# A nanobody against the BsuBI/PstI HTH domain

The starting design was a nanobody with all three CDR loops resting on its target, a bacterial BsuBI/PstI restriction endonuclease HTH domain-containing protein. Every structure and binding effect described here was computed, not measured.

Target sequence: MEFTEQQREKLKQAKTLLTALGLPKAQCNDRSGWVFLALANIKPFDNWNNATAPLLPTVNIMEFIRNQYSMDYKPNSRETIRRQTLHQFEQARAIDRNRDDPARATNSKDNPLYTVNYPKPPATKRIIGLPQKKR

Starting nanobody: EVQLVESGGGLVQPGGSLRLSCTASGMDYGINLMGWYRQAPGNQRELAATINARGVTNYADSVKGRFTISRDKNTVYLQMNSLKPEDTAVYYCHLAIFYYDTGLEEYWGQGTQVTVSS

Computed backbone of the complex, before any changes:
């Protein structure tokens, strides 16, 4: 599969996953899919078993999306991403804000930091309880 | 293997009602999404409604308020009320399952015809 086609396929998977997790239709758009992929650290050719839960500021989320998914959010999009995507994910409990230091949001220049809220699984359910496909 | 068995289509007058059902056999536990898509002649297949494993629903604007999706474990239903001629289409049951090693796997029913005409 071509790199661009793999980028689209992974985005489709992320958007469908957000819908399956119960987010509203308005929060299952392309931006939401890319932000989720960044917070799960899923590159276009990664399997979902490669998912991690990095602790990221919004600028690093935007950098990942640019580098891995070829979408160049300009610096002034930072507040839109924070307000319209990250805030909604936090309200849906798909992510945590400042899990490492809940007080940081009031005093840090590059806060807040965000990380996906995955259930802690056995190895075969490591990410959010996904099963391994039987052979 | 996953298999989808649909039923409930047919011919109905405008304003009438139909109830579609679809049972998925062989599906795994975990994150999944069930739904109904439809395809009218000459059009692309479009989403009508989805429901996740916890019962959270989403509807296309064109059916909202008239269609109700519901679910009992691996069986999904679509109650279609106040049917209009523009609802005439083949309706397809859809299942999306997420596996951590293969990603999204999608399954489709064979389709059931719904025809709304006087």
């Amino acid at each position: 599969m071509e790199f661009t086609e793999q980028q689209r396929e992974k985005l489709k998977q992320a958007k469908t996953l957000l819908t399956a997790l119960g987010l509203p239709k308005a929060q299952c758009n392309d931006r939401s899919g890319w932000v989720f992929l960044a917070l799960a650290n899923i590159k276009p050719f990664d399997n979902w078993n490669n998912a991690t839960a990095p602790l990221l500021p919004t600028v690093n989320i935007m950098e990942f999306i640019r580098n891995q998914y070829s979408m160049d959010y300009k610096p002034n999009s930072r507040e839109t991403i924070r307000r319209q995507t990250l805030h909604q994910f936090e309200q849906a409990r798909a992510i945590d804000r400042n899990r490492d230091d809940p007080a940081r949001a009031t005093n840090s220049k590059d806060n807040p930091l965000y990380t996906v809220n995955y259930p802690k699984p056995p190895a075969t359910k490591r990410i959010i309880g996904l099963p391994q496909k039987k052979r | 293997e996953v298999q989808l068995v649909e039923s409930g289509g047919g011919l109905v007058q405008p304003g009438g009602s139909l109830r579609l059902s679809c049972t998925a056999s062989g599906m795994d536990y975990g994150i999944n999404l069930m739904g109904w898509y439809r395809q009218a002649p000459g059009n692309q297949r479009e989403l009508a409604a989805t429901i996740n494993a916890r019962g959270v629903t989403n509807y296309a604007d064109s059916v909202k308020g008239r269609f109700t999706i519901s679910r009992d474990k691996n069986t999904v239903y679509l109650q279609m009320n106040s049917l209009k001629p523009e609802d005439t289409a083949v309706y397809y049951c859809h299942l999306a399952i997420f596996y951590y090693d293969t990603g999204l796997e999608e399954y489709w029913g064979q389709g059931t015809q719904v025809t709304v005409s006087s």

Numbering runs sequentially along each chain, with no antibody scheme. In CDR1, I31 and L33 lay against a target helix, around L17, T19, A20 and L21. CDR2 followed that helix into the next loop, with N52 and N58 hydrogen-bonding to the backbone of target A20 and K25. CDR3 set F98 against the helix and also reached target N47 to N49 and the tail around P131 to K133.

Each variant was built on the best design so far, which we will call the baseline, and compared with it.

## CDR2 and the tip of CDR3

We begin with N52S+Y99D. Binder N52 had its hydrogen bond to target A20, while Y99 leaned on target P131, Q132 and K133. The pair was predicted to be deleterious. The nanobody shifted, S52 touched A20 without the bond, and D99 only grazed target I128. Serine may have been too short to reach the backbone, though either substitution could have been responsible.

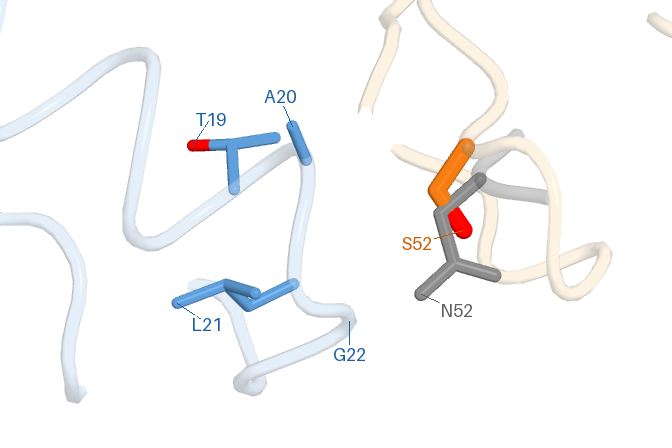
N52S beside target T19 to G22, with the old side chain in gray, the new one in orange and target residues in blue. These views use one predicted model apiece and draw its polar contacts as dashes; the text counts only contacts that most of the models share.

In D28I+Y99H, the same tyrosine was replaced along with binder D28, which had brushed target Q132 and K134. This variant was predicted to be beneficial and became the baseline. Neither new residue held a steady contact. Binder Y100 and D101 gave up contacts with the target's tail, while L104 gained one with target W48. Perhaps CDR3 sat better with less hold on the tail, but we cannot divide the credit.

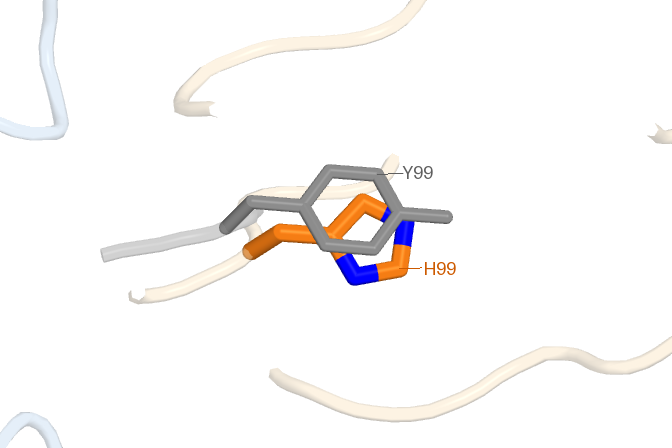
Y99H, with the old binder laid onto the new pose and no target residue near enough to draw.

T50I+Y100L changed two lightly engaged binder residues: T50 skimmed target T19, and Y100 now skimmed target N49 and K120. It was predicted to be very harmful. The nanobody could no longer be placed with confidence, a result those faint contacts did not explain.

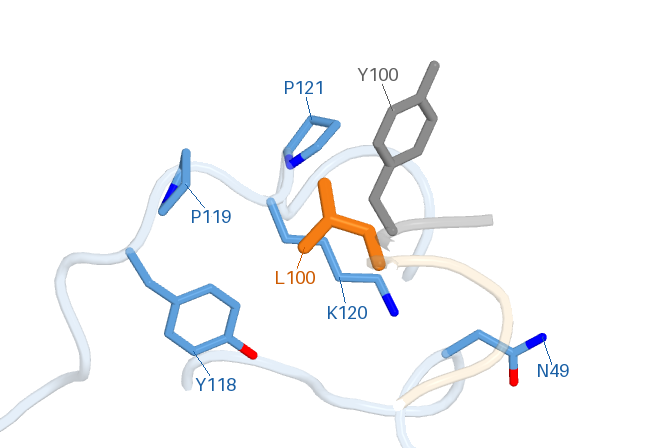
Y100L laid onto the earlier pose, near target N49 and Y118 to P121.

T50A+Y59W replaced that threonine together with binder Y59, whose backbone hydrogen-bonded to target K25. The combination was predicted to be helpful, and both substitutions joined the baseline. W59 kept the bond and also lay against K25, while A50 had no lasting contact. Nearby, binder L33 gained packing with target T16, N58 with target K25, and N52 added a bond to the backbone of target T19. A broad indole suits the hydrocarbon stem of lysine, and the smaller alanine may have let CDR2 settle closer, although neither was tested alone.

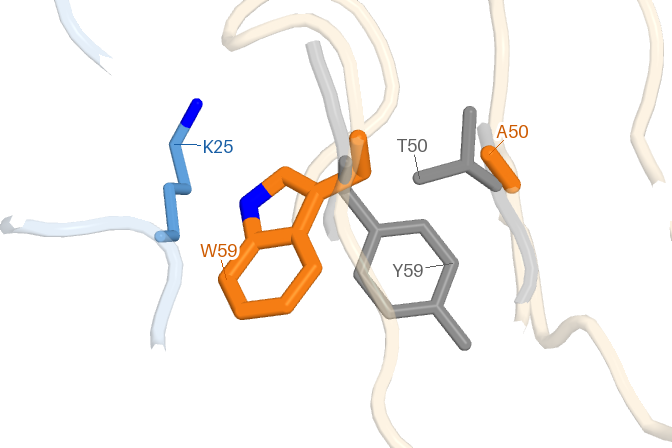
T50A+Y59W with target K25, the old binder laid onto the new pose.

## Along the target helix

Next came N52S+Y100I. Binder N52 now bonded to the backbone of both target T19 and A20, whereas Y100 only brushed target N49. The predicted effect was strongly deleterious, and no reliable pose emerged. Loss of the asparagine amide is a plausible cause, since backbone groups near a helix end often need hydrogen-bond partners. However, the earlier variant that removed Y100 had also fared badly.

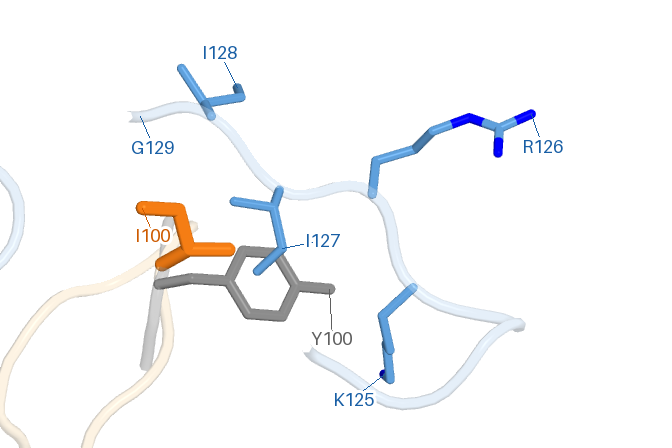
Y100I laid onto the earlier pose, near target K125 to G129.

N52W+F98L exchanged the same asparagine along with binder F98, which rested on target T16, L17 and W48. This was predicted to be highly harmful. With no trustworthy placement to inspect, we can only infer that tryptophan crowded a compact polar site, that leucine covered less surface than the ring, or both.

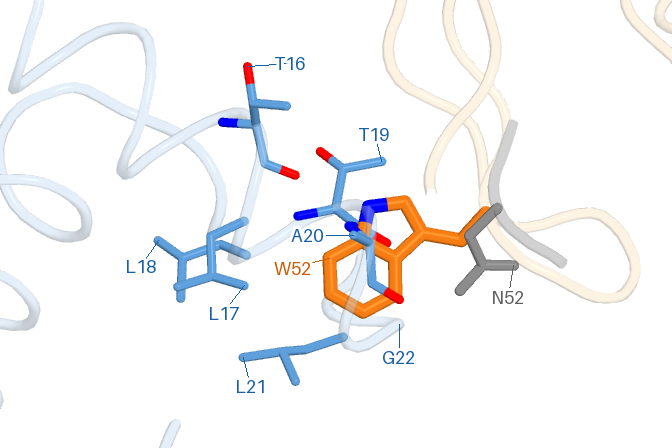
N52W laid onto the earlier pose, against target T16 to G22.

Y29F+F98V paired another replacement of that ring with a change at binder Y29, which had no steady partner. A large deleterious effect was predicted. The pose moved, and V98 retained only target L17, while F29 stayed out of contact. Binder L104 picked up L17 too, and D101 lost its backbone bond to target N49. Valine was probably too small to span from the helix to target W48.

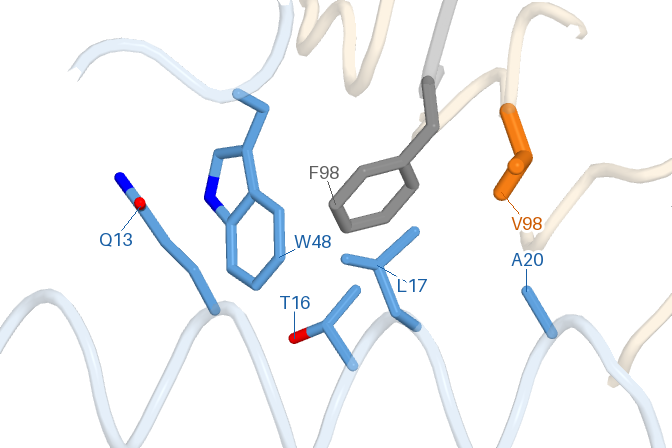
F98V among target Q13, T16, L17, A20 and W48.

## The loops flanking the helix

Consider T57R+T102L. Binder T57 had glancing contact with target T19, and T102 bonded through its backbone to target N47. The variant was predicted to be neutral and was not carried forward. R57 found no stable partner, while L102 nestled against target W48 and Y118. That nonpolar contact may have offset two losses: the packing of binder N58 on target K25, and the bond from binder D101 to target N49.

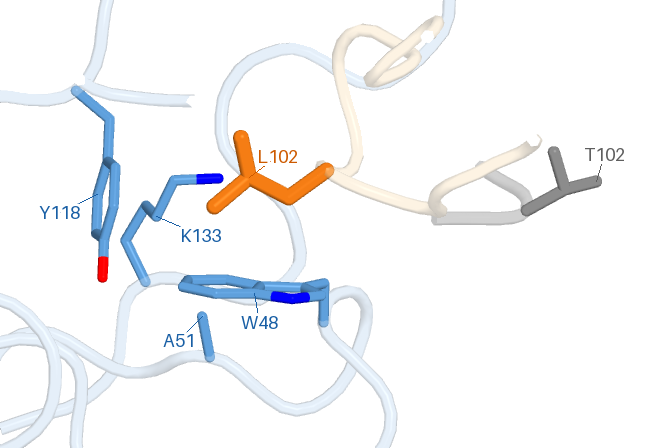
T102L near target W48, A51, Y118 and K133, the old binder laid onto the new pose.

N58Y+A96Y put tyrosines at binder N58, which hydrogen-bonded to target T19 and K25, and A96, which just reached target T16. Together they were predicted to be severely harmful, leaving the binding pose uncertain. A ring at 58 probably could not reproduce the amide's bonds, and one at 96 may have lacked room.

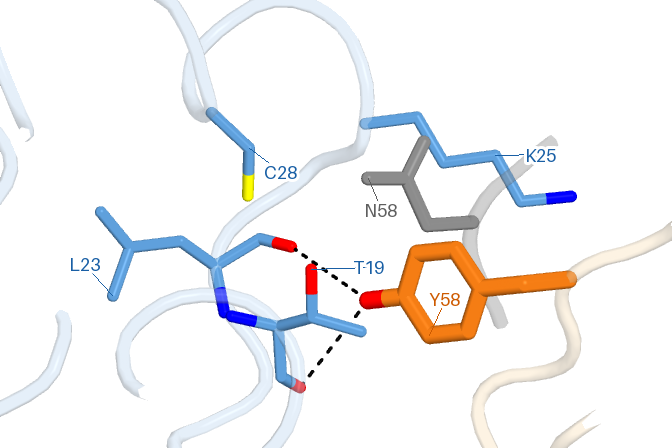
N58Y beside target T19, L23, K25 and C28.

With N52I+N58H, both of the CDR2 asparagines that bonded to target T19, A20 and K25 were exchanged. The prediction was strongly deleterious. The nanobody adopted a different pose, with I52 on target Y118 and H58 on target K120 and P121. Isoleucine's side chain cannot hydrogen-bond, and histidine presents its polar atoms differently, so CDR2 may have lost what located it at the helix end.

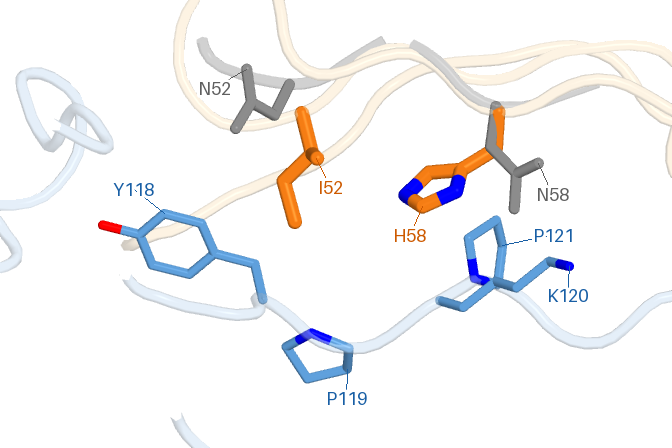
N52I+N58H near target Y118 to P121, the old binder laid onto the new pose.

## The CDR3 turn and CDR1

T102N+G103M altered binder T102, with its backbone bond to target N47, and G103, which lightly touched target N47, W48 and N49. It was predicted to be very harmful. In a shifted pose, N102 bonded backbone to backbone with target N49 and touched target A51, while M103 met target K133. These contacts apparently did not make up for the bonds lost between binder N52 and target T19 and between binder D101 and target N49.

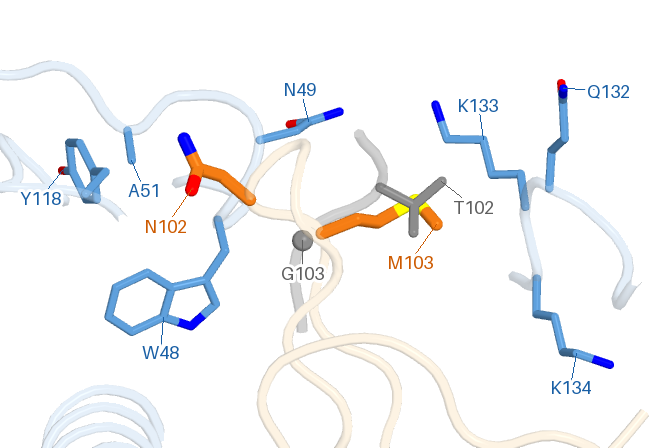
T102N+G103M near target W48, N49, A51 and K133, the old binder laid onto the new pose.

T102E+G103I placed an acid and a branched side chain at those same sites beside target N47. This pair was predicted to be highly deleterious. The pose slid and the same bonds disappeared. E102 made a backbone bond with target N49, and I103 scarcely reached N47. Since position 102 had accepted leucine, suspicion falls on losing glycine, which permits backbone shapes that other residues resist.

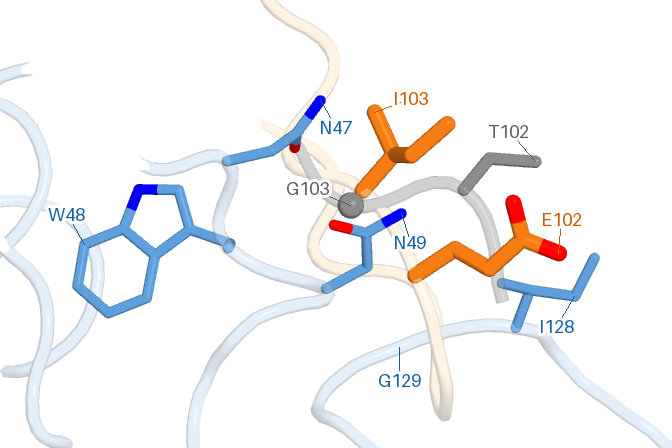
T102E+G103I with target N47 to N49, I128 and G129.

Over in CDR1, I31S+N32D replaced I31, which sat against target A20, L21 and P119, and N32, which grazed A20. The substitutions were predicted to do great harm, and gave no dependable pose. Serine would cover that nonpolar patch poorly, and aspartate would bring a charge beside it.

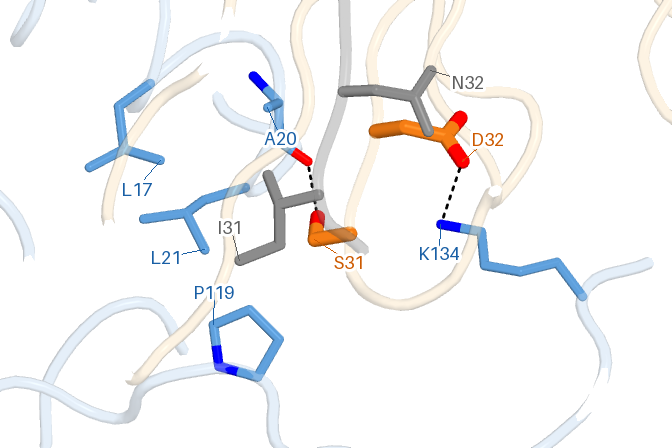
I31S+N32D with target L17, A20, L21, P119 and K134.

F98V+L104V involved both binder residues that packed against target W48. F98 also lay on target T16 and L17, while L104 touched target Q13 and bonded through its backbone to target N47. The variant was predicted to be severely deleterious. No convincing complex was modelled, plausibly because the shorter valines left W48 and the helix poorly covered.

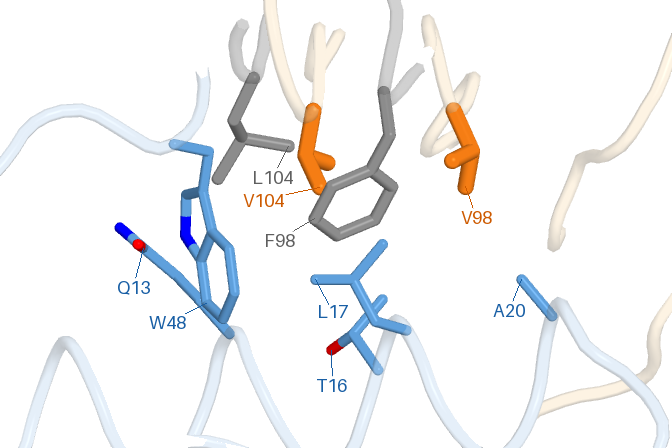
F98V+L104V among target Q13, T16, L17, A20 and W48.

In L33N+T102I, the outgoing binder leucine lay across target T16, T19 and A20, and the threonine had its backbone bond to target N47. The predicted result was very harmful, with the nanobody's position unresolved. A polar amide probably suited that helix face less than leucine did, though isoleucine at 102 may have contributed.

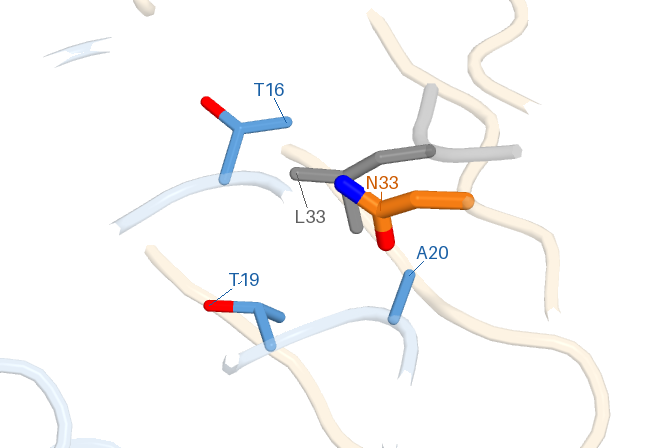
L33N against target T16, T19 and A20.

Y29K+G103L combined changes at binder Y29, still without a steady contact, and the glycine skimming target N47 to N49. It was predicted to be strongly deleterious. K29 found no partner, and L103 only brushed N49. Binder F98 lost target W48, and D101 lost its bond to N49. That bond had also vanished in the neutral variant, so its loss seems insufficient as an explanation. A side chain at 103 may have distorted the turn, which would fit all three glycine replacements.

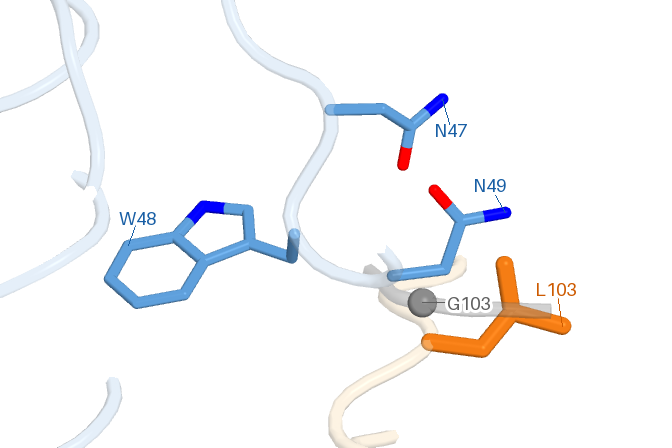
G103L beside target N47, W48 and N49.

## The interface as a whole

The best design carried D28I+T50A+Y59W+Y99H, a set predicted to be strongly beneficial relative to the start, and its interface was modelled with confidence.

Final nanobody: EVQLVESGGGLVQPGGSLRLSCTASGMIYGINLMGWYRQAPGNQRELAAAINARGVTNWADSVKGRFTISRDKNTVYLQMNSLKPEDTAVYYCHLAIFHYDTGLEEYWGQGTQVTVSS

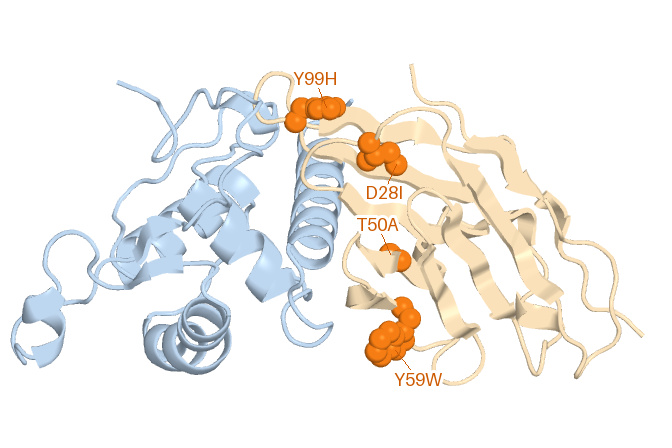
The final complex, with the target in pale blue, the binder in pale orange and the side chains changed from the start as orange spheres.

So what did this target want? Substitutions came in pairs, so lessons about single positions remain inferences. The predictions favored nonpolar cover for the target helix and W48: aliphatic side chains at binder I31, L33 and L104, and an aromatic ring at F98. At the helix end, they favored the compact amides of binder N52 and N58, bonding to target T19, A20 and K25. That lysine also met the ring of binder W59 and formed a salt bridge with framework D61. In CDR3, the backbone of D101, T102 and L104 held target N47 and N49, with glycine preferred at 103, while packing on the target's tail appeared dispensable.

The predictions argued against shrinking binder F98 or L104, making I31 or L33 polar, replacing N52 or N58, or adding bulk at G103. They also urged caution over aliphatic replacements for binder Y100, however little it seemed to touch.